Mutations at the interface of a nanobody designed against LD46221p

The target is LD46221p from Acalyptratae, with the sequence: MESNSSEMEGNGGKIAETAPTNDSSPSLNILCAICNEFFRANDIIFSTSRCGHVFHKDCLTRWLNRSRTCPQCRDPCDRRRVHRLYLNFAEAPEFDDTELPKVAMDWVPIDLDRDSLPDAHLPPEGAVQCGTNEDGLPTYVARGYYHDDLLPAPYVPEKKAAFGSHSCSARTLTDDVEILVLNDCDYKWVPGQHGTYPRDALNTGYSELGEVTYTGRGLYQGILRLGKVHPSHKVMYIPHHGQEVSVNTYEVLVVTPRDQADR

The starting nanobody, numbered sequentially rather than by an antibody scheme, is: QVQLVESGGGLVQAGGTLKLSCAASGSIIIMLELAWYRQAPGKQRELVASILGDDRTKYADSVKGRFTISKDNAENTLYLRMNSLKPEDTAVYYCKAERVLRRGFRDYWGQGTQVTVSS

All structures and effects on binding described here are computed, not measured.

The first variant combines G53->E in CDR2 with R99->L and G104->D in CDR3, and predicted binding is much weaker. In the starting design, which is the initial baseline, the two glycine backbones hydrogen bond to target T69 and R62, and R99 bonds to the backbone of target I34. The glycine sites may suit acidic side chains poorly, but the variant cannot be placed reliably, so the cause is uncertain.

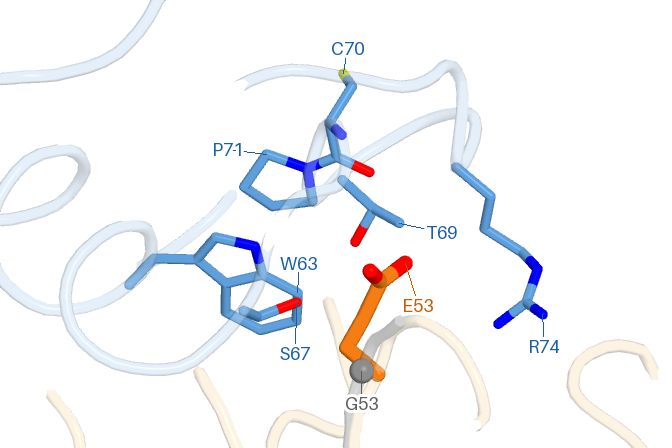
G53->E near target W63, T69 and R74, with the old side chain gray, the new one orange and target residues blue. Each close-up shows one of several predicted models, with close polar atoms joined by dashes; the text follows the consensus of the predictions, so the two can differ.

Pairing L32->F in CDR1 with L52->A in CDR2 is computed to be strongly unfavorable. Binder L32 rests against target W63 and R66, while L52 only grazes that arginine. No dependable pose emerges, although a rigid ring could plausibly crowd a site that fits leucine.

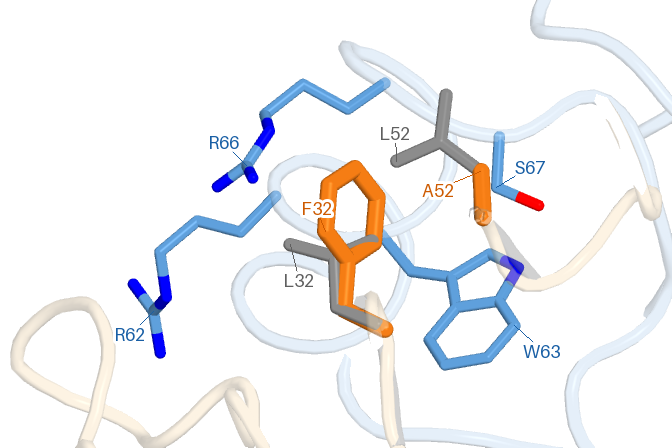
L32->F and L52->A beside target W63 and R66.

Together, I30->V, L52->A and D55->Y are expected to hurt. Binder I30 and L52 make only marginal contact, whereas D55 forms a salt bridge with target R74 that tyrosine cannot make. The new contacts are unresolved, so the loss cannot be assigned to one mutation.

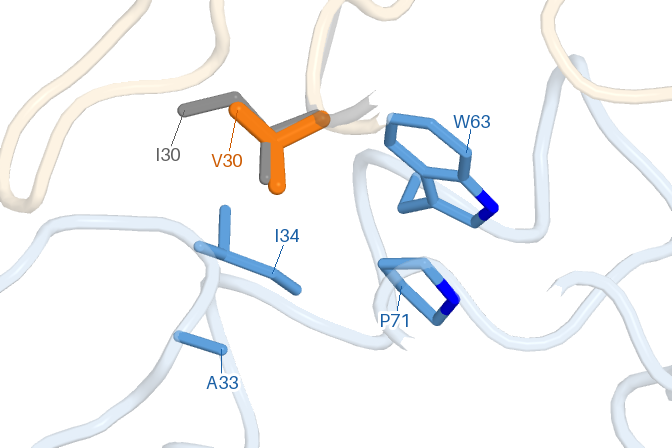
I30->V near target A33, I34, W63 and P71.

With D55->N, L101->E and R103->L, predicted binding is weaker. These mutations neutralize the partner of target R74, put an acid where the binder backbone bonds to target R62, and remove an arginine that lies against target Y145 and hydrogen bonds to it. Where the replacements settle is unclear.

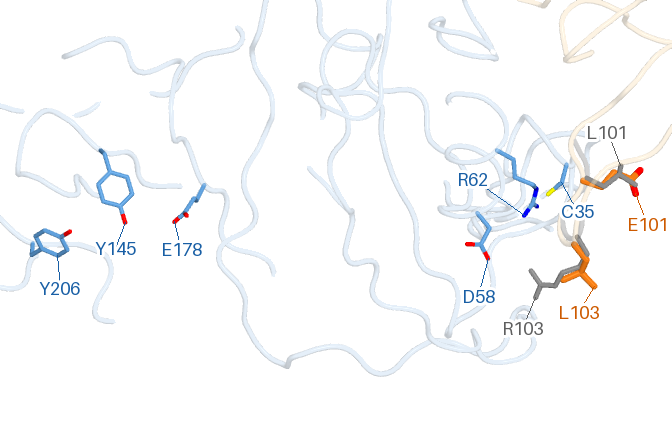
R103->L and L101->E with target D58, R62 and Y145.

The combination of L32->W, L101->A and F105->I is predicted to be very harmful. In the baseline, L101 and F105 meet target R62, through a backbone bond and packing respectively. The variant has no trustworthy pose, but it again puts an aromatic residue at binder position 32, hinting at limited room beside target W63 and R66.

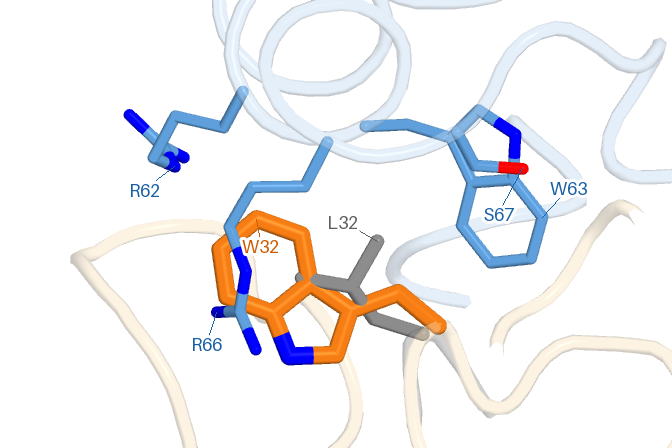
L32->W next to target W63 and R66.

A variant carrying D54->V, D55->H and V100->I is computed to be highly unfavorable. Binder D54 lies along target S67, R68 and T69 with hydrogen bonds to the first two, D55 pairs with target R74, and V100 nestles against target I34, C59 and R62. Losing the acids or enlarging the valine could each matter, and no reliable structure distinguishes these explanations.

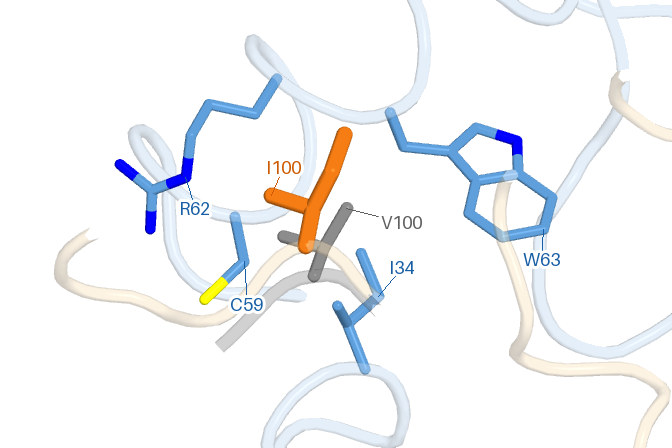
V100->I among target I34, C59, R62 and W63.

Predicted binding is much weaker after the CDR3 mutations L101->P, R102->T and R103->Y. Binder R102 ordinarily contacts target C35, E37 and H56 and forms salt bridges with target D43 and D58. Threonine lacks that reach and charge, and proline may distort the loop, though the resulting arrangement is undetermined.

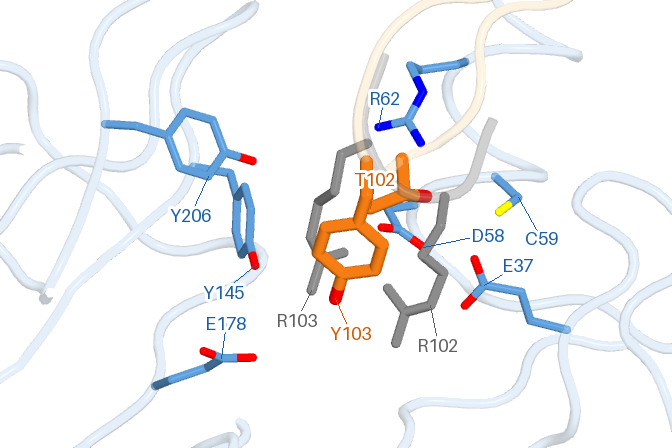
R102->T and R103->Y near target E37, D58, R62 and Y145.

Introducing I29->F in CDR1 and G53->A in CDR2 is computed to be favorable. Where I29 leaned on target R74, F29 lies against both Q72 and R74 of the target and adds a backbone hydrogen bond to the latter. Binder A53 trades the glycine's bond to target T69 for packing against target W63. The pose shifts, costing D54 some contacts and D55 its salt bridge, but the added nonpolar surface appears to compensate. Both mutations enter the baseline.

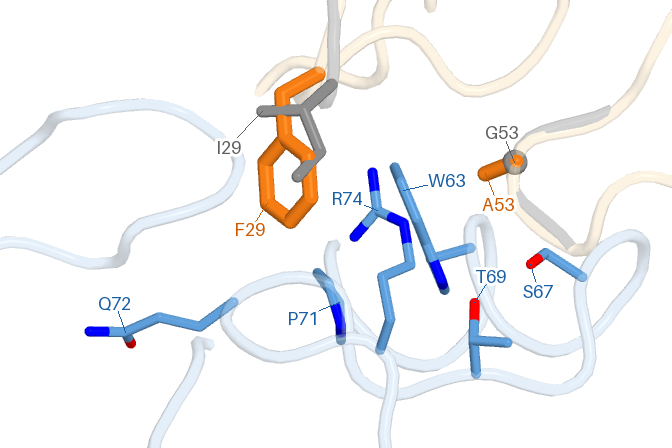
I29->F and G53->A with target W63, T69, Q72 and R74.

On this baseline, R102->E with F105->Y is predicted to be harmful. Binder R102 now bridges to target E37 and D43. In a shifted pose, glutamate pairs with target R40 instead but sits close to the like charge of D43. Since Y105 retains the packing against target R62, the charge reversal is the likelier cause.

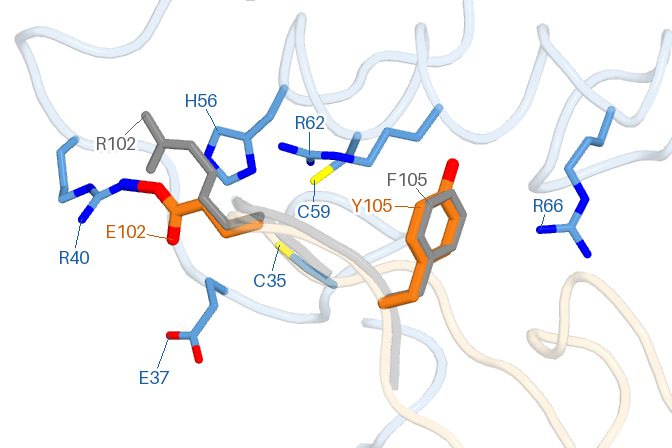
R102->E and F105->Y near target E37, R40, H56 and R62.

The mutations F29->E, R103->Y and R106->Y are expected to hurt. As the binder moves, E29 only brushes target W63 and R74, losing the packing and backbone bond of F29. Neither tyrosine makes more than a glancing contact, so little seems to offset the missing phenyl ring.

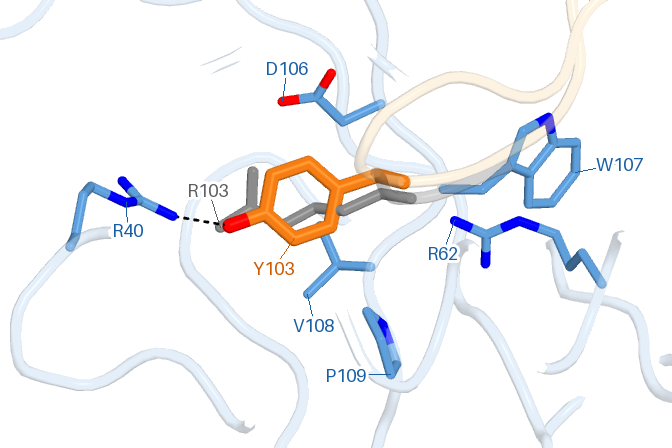
R103->Y near target R40, R62 and D106.

For F29->D with F105->K, predicted binding is far weaker. Binder D29 keeps the backbone bond to target R74 but loses the ring's packing. In the altered pose, K105 leaves target R62 for target D148 and Y206, and binder R103 meets target P109. These new contacts apparently fail to replace those of the two aromatic side chains.

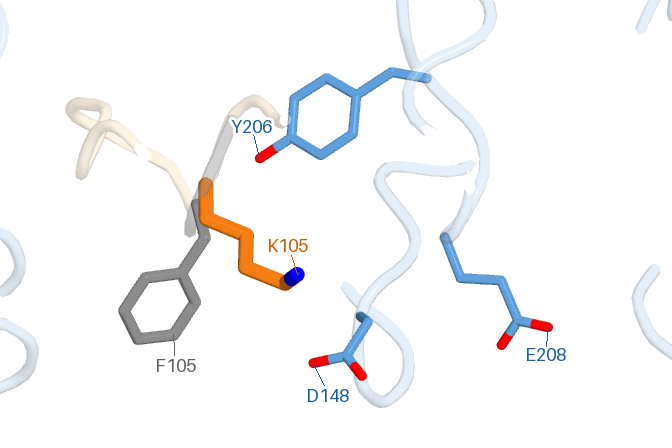
F105->K beside target D148, Y206 and E208.

Combining V100->T and F105->Y is computed to be strongly unfavorable. Baseline V100 sits against target I34, C59, R62 and W63, a largely nonpolar site where a hydroxyl could be costly to bury. This variant lacks a credible pose, whereas Y105 kept its contact in an earlier one, which tentatively implicates the threonine.

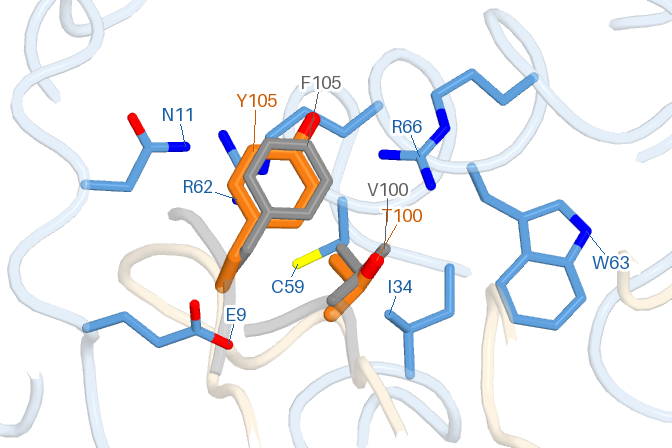
V100->T and F105->Y with target I34, C59, R62 and W63.

Predicted binding weakens with L52->M and R102->F. Methionine preserves the leucine's current packing against target R66. Binder F102 still touches target C35 and H56 but cannot form the salt bridges to E37 and D43, and the binder shifts, with D54 losing its contact with target S67. The result suggests that bulk at position 102 does not substitute for positive charge.

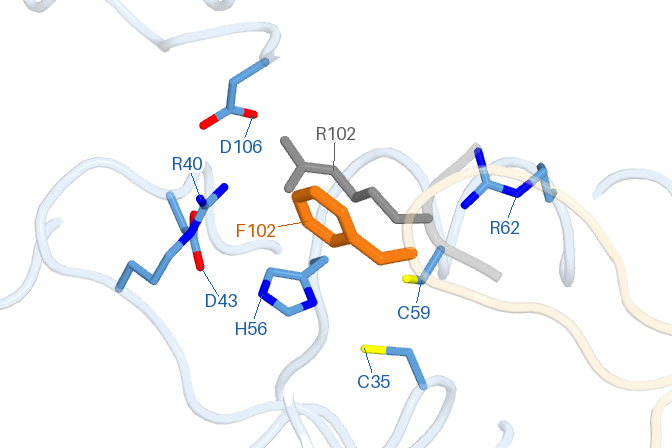
R102->F near target C35, D43 and H56.

The pair L32->R and R102->L is expected to hurt greatly. The first puts a positive charge where leucine met target W63 and R66, and the second withdraws one from target E37 and D43. Repulsion and lost salt bridges are both plausible, although there is no settled pose to support either.

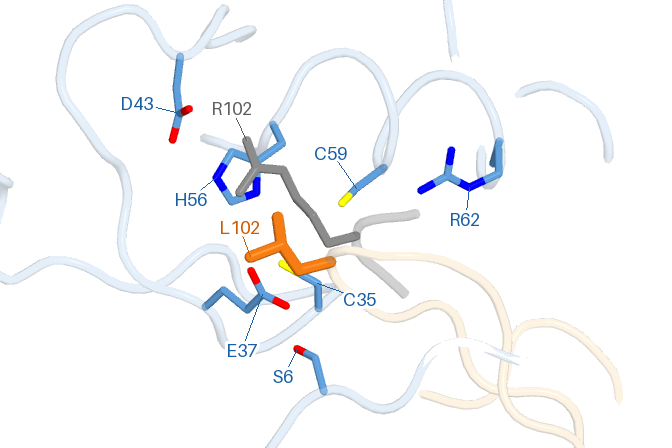
R102->L near target E37, D43 and H56.

In CDR3, G104->N, R106->K and D107->F are together predicted to be helpful. Binder N104 exchanges the glycine's backbone bond to target R62 for hydrogen bonds to target R143 and the backbone of target N203. Whereas D107 had no stable contact, F107 lies against target Y206, G210 and V212. Position 106 has no lasting partner before or after.

The pose also changes: binder F105 moves from target R62 to a surface including L150, Y206 and V212, framework Y37 meets target L209, K58 pairs with target D148, and R102 hydrogen bonds to target H56. The gain probably comes from engaging this additional surface, though no mutation is tested alone. All three join the baseline.

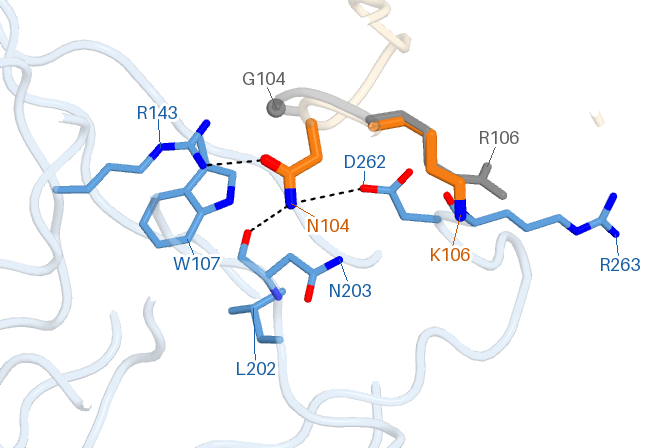
G104->N and R106->K near target W107, R143 and N203.

Adding F29->Y, A53->F and D54->N is computed to be highly unfavorable. Baseline A53 fits against target W63 and makes a backbone bond to target R74, so a large ring there might displace both CDR2 and the nearby F29. Binder D54 also loses its charge beside target S67, R68 and T69. The variant cannot be positioned with confidence, leaving these explanations open.

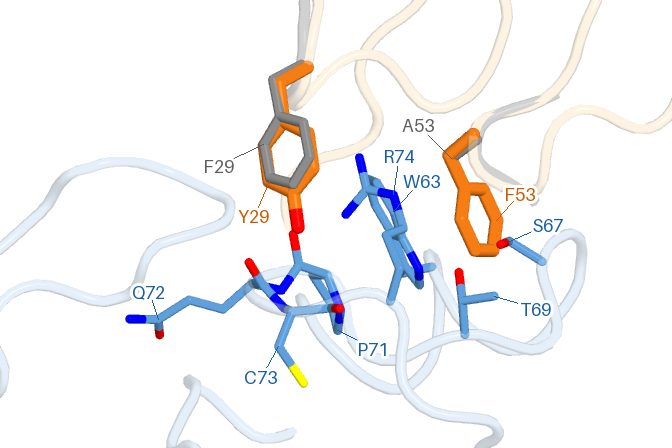
A53->F and F29->Y among target W63, T69, Q72 and R74.

The best design carries I29->F, G53->A, G104->N, R106->K and D107->F. Its predicted binding is much stronger than that of the starting nanobody, and its interface is modelled with moderate confidence. Its sequence is: QVQLVESGGGLVQAGGTLKLSCAASGSIFIMLELAWYRQAPGKQRELVASILADDRTKYADSVKGRFTISKDNAENTLYLRMNSLKPEDTAVYYCKAERVLRRNFKFYWGQGTQVTVSS

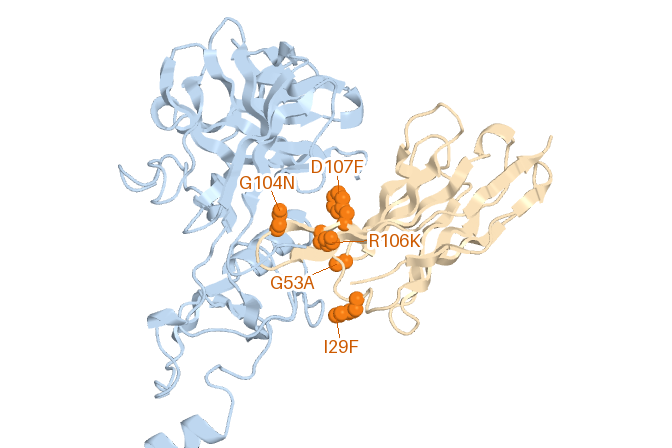
The final complex, with the target pale blue, the binder pale orange and side chains that differ from the start as orange spheres.

The predictions favor a binder that meets the target region around W63, R66 and R74 with closely sized nonpolar residues: phenylalanine at 29, leucine at 32 and alanine at 53. Binder E33 and E98, never varied, pair with target R66, while D54 follows the neighboring target loop. In CDR3, they favor valine at 100 against target I34 and C59, and arginine at 102 reaching target D43 and D58. The interface extends through binder R103 paired with target D106, a hydrogen-bonding asparagine at 104, and phenylalanines at 105 and 107 against target Y206 and V212.

The predictions disfavor variants with acids at binder position 29, aromatic or positive residues at 32, large side chains at 53, threonine or isoleucine at 100, or no positive charge at 102. Because every variant combines mutations, each of these positional preferences remains an inference.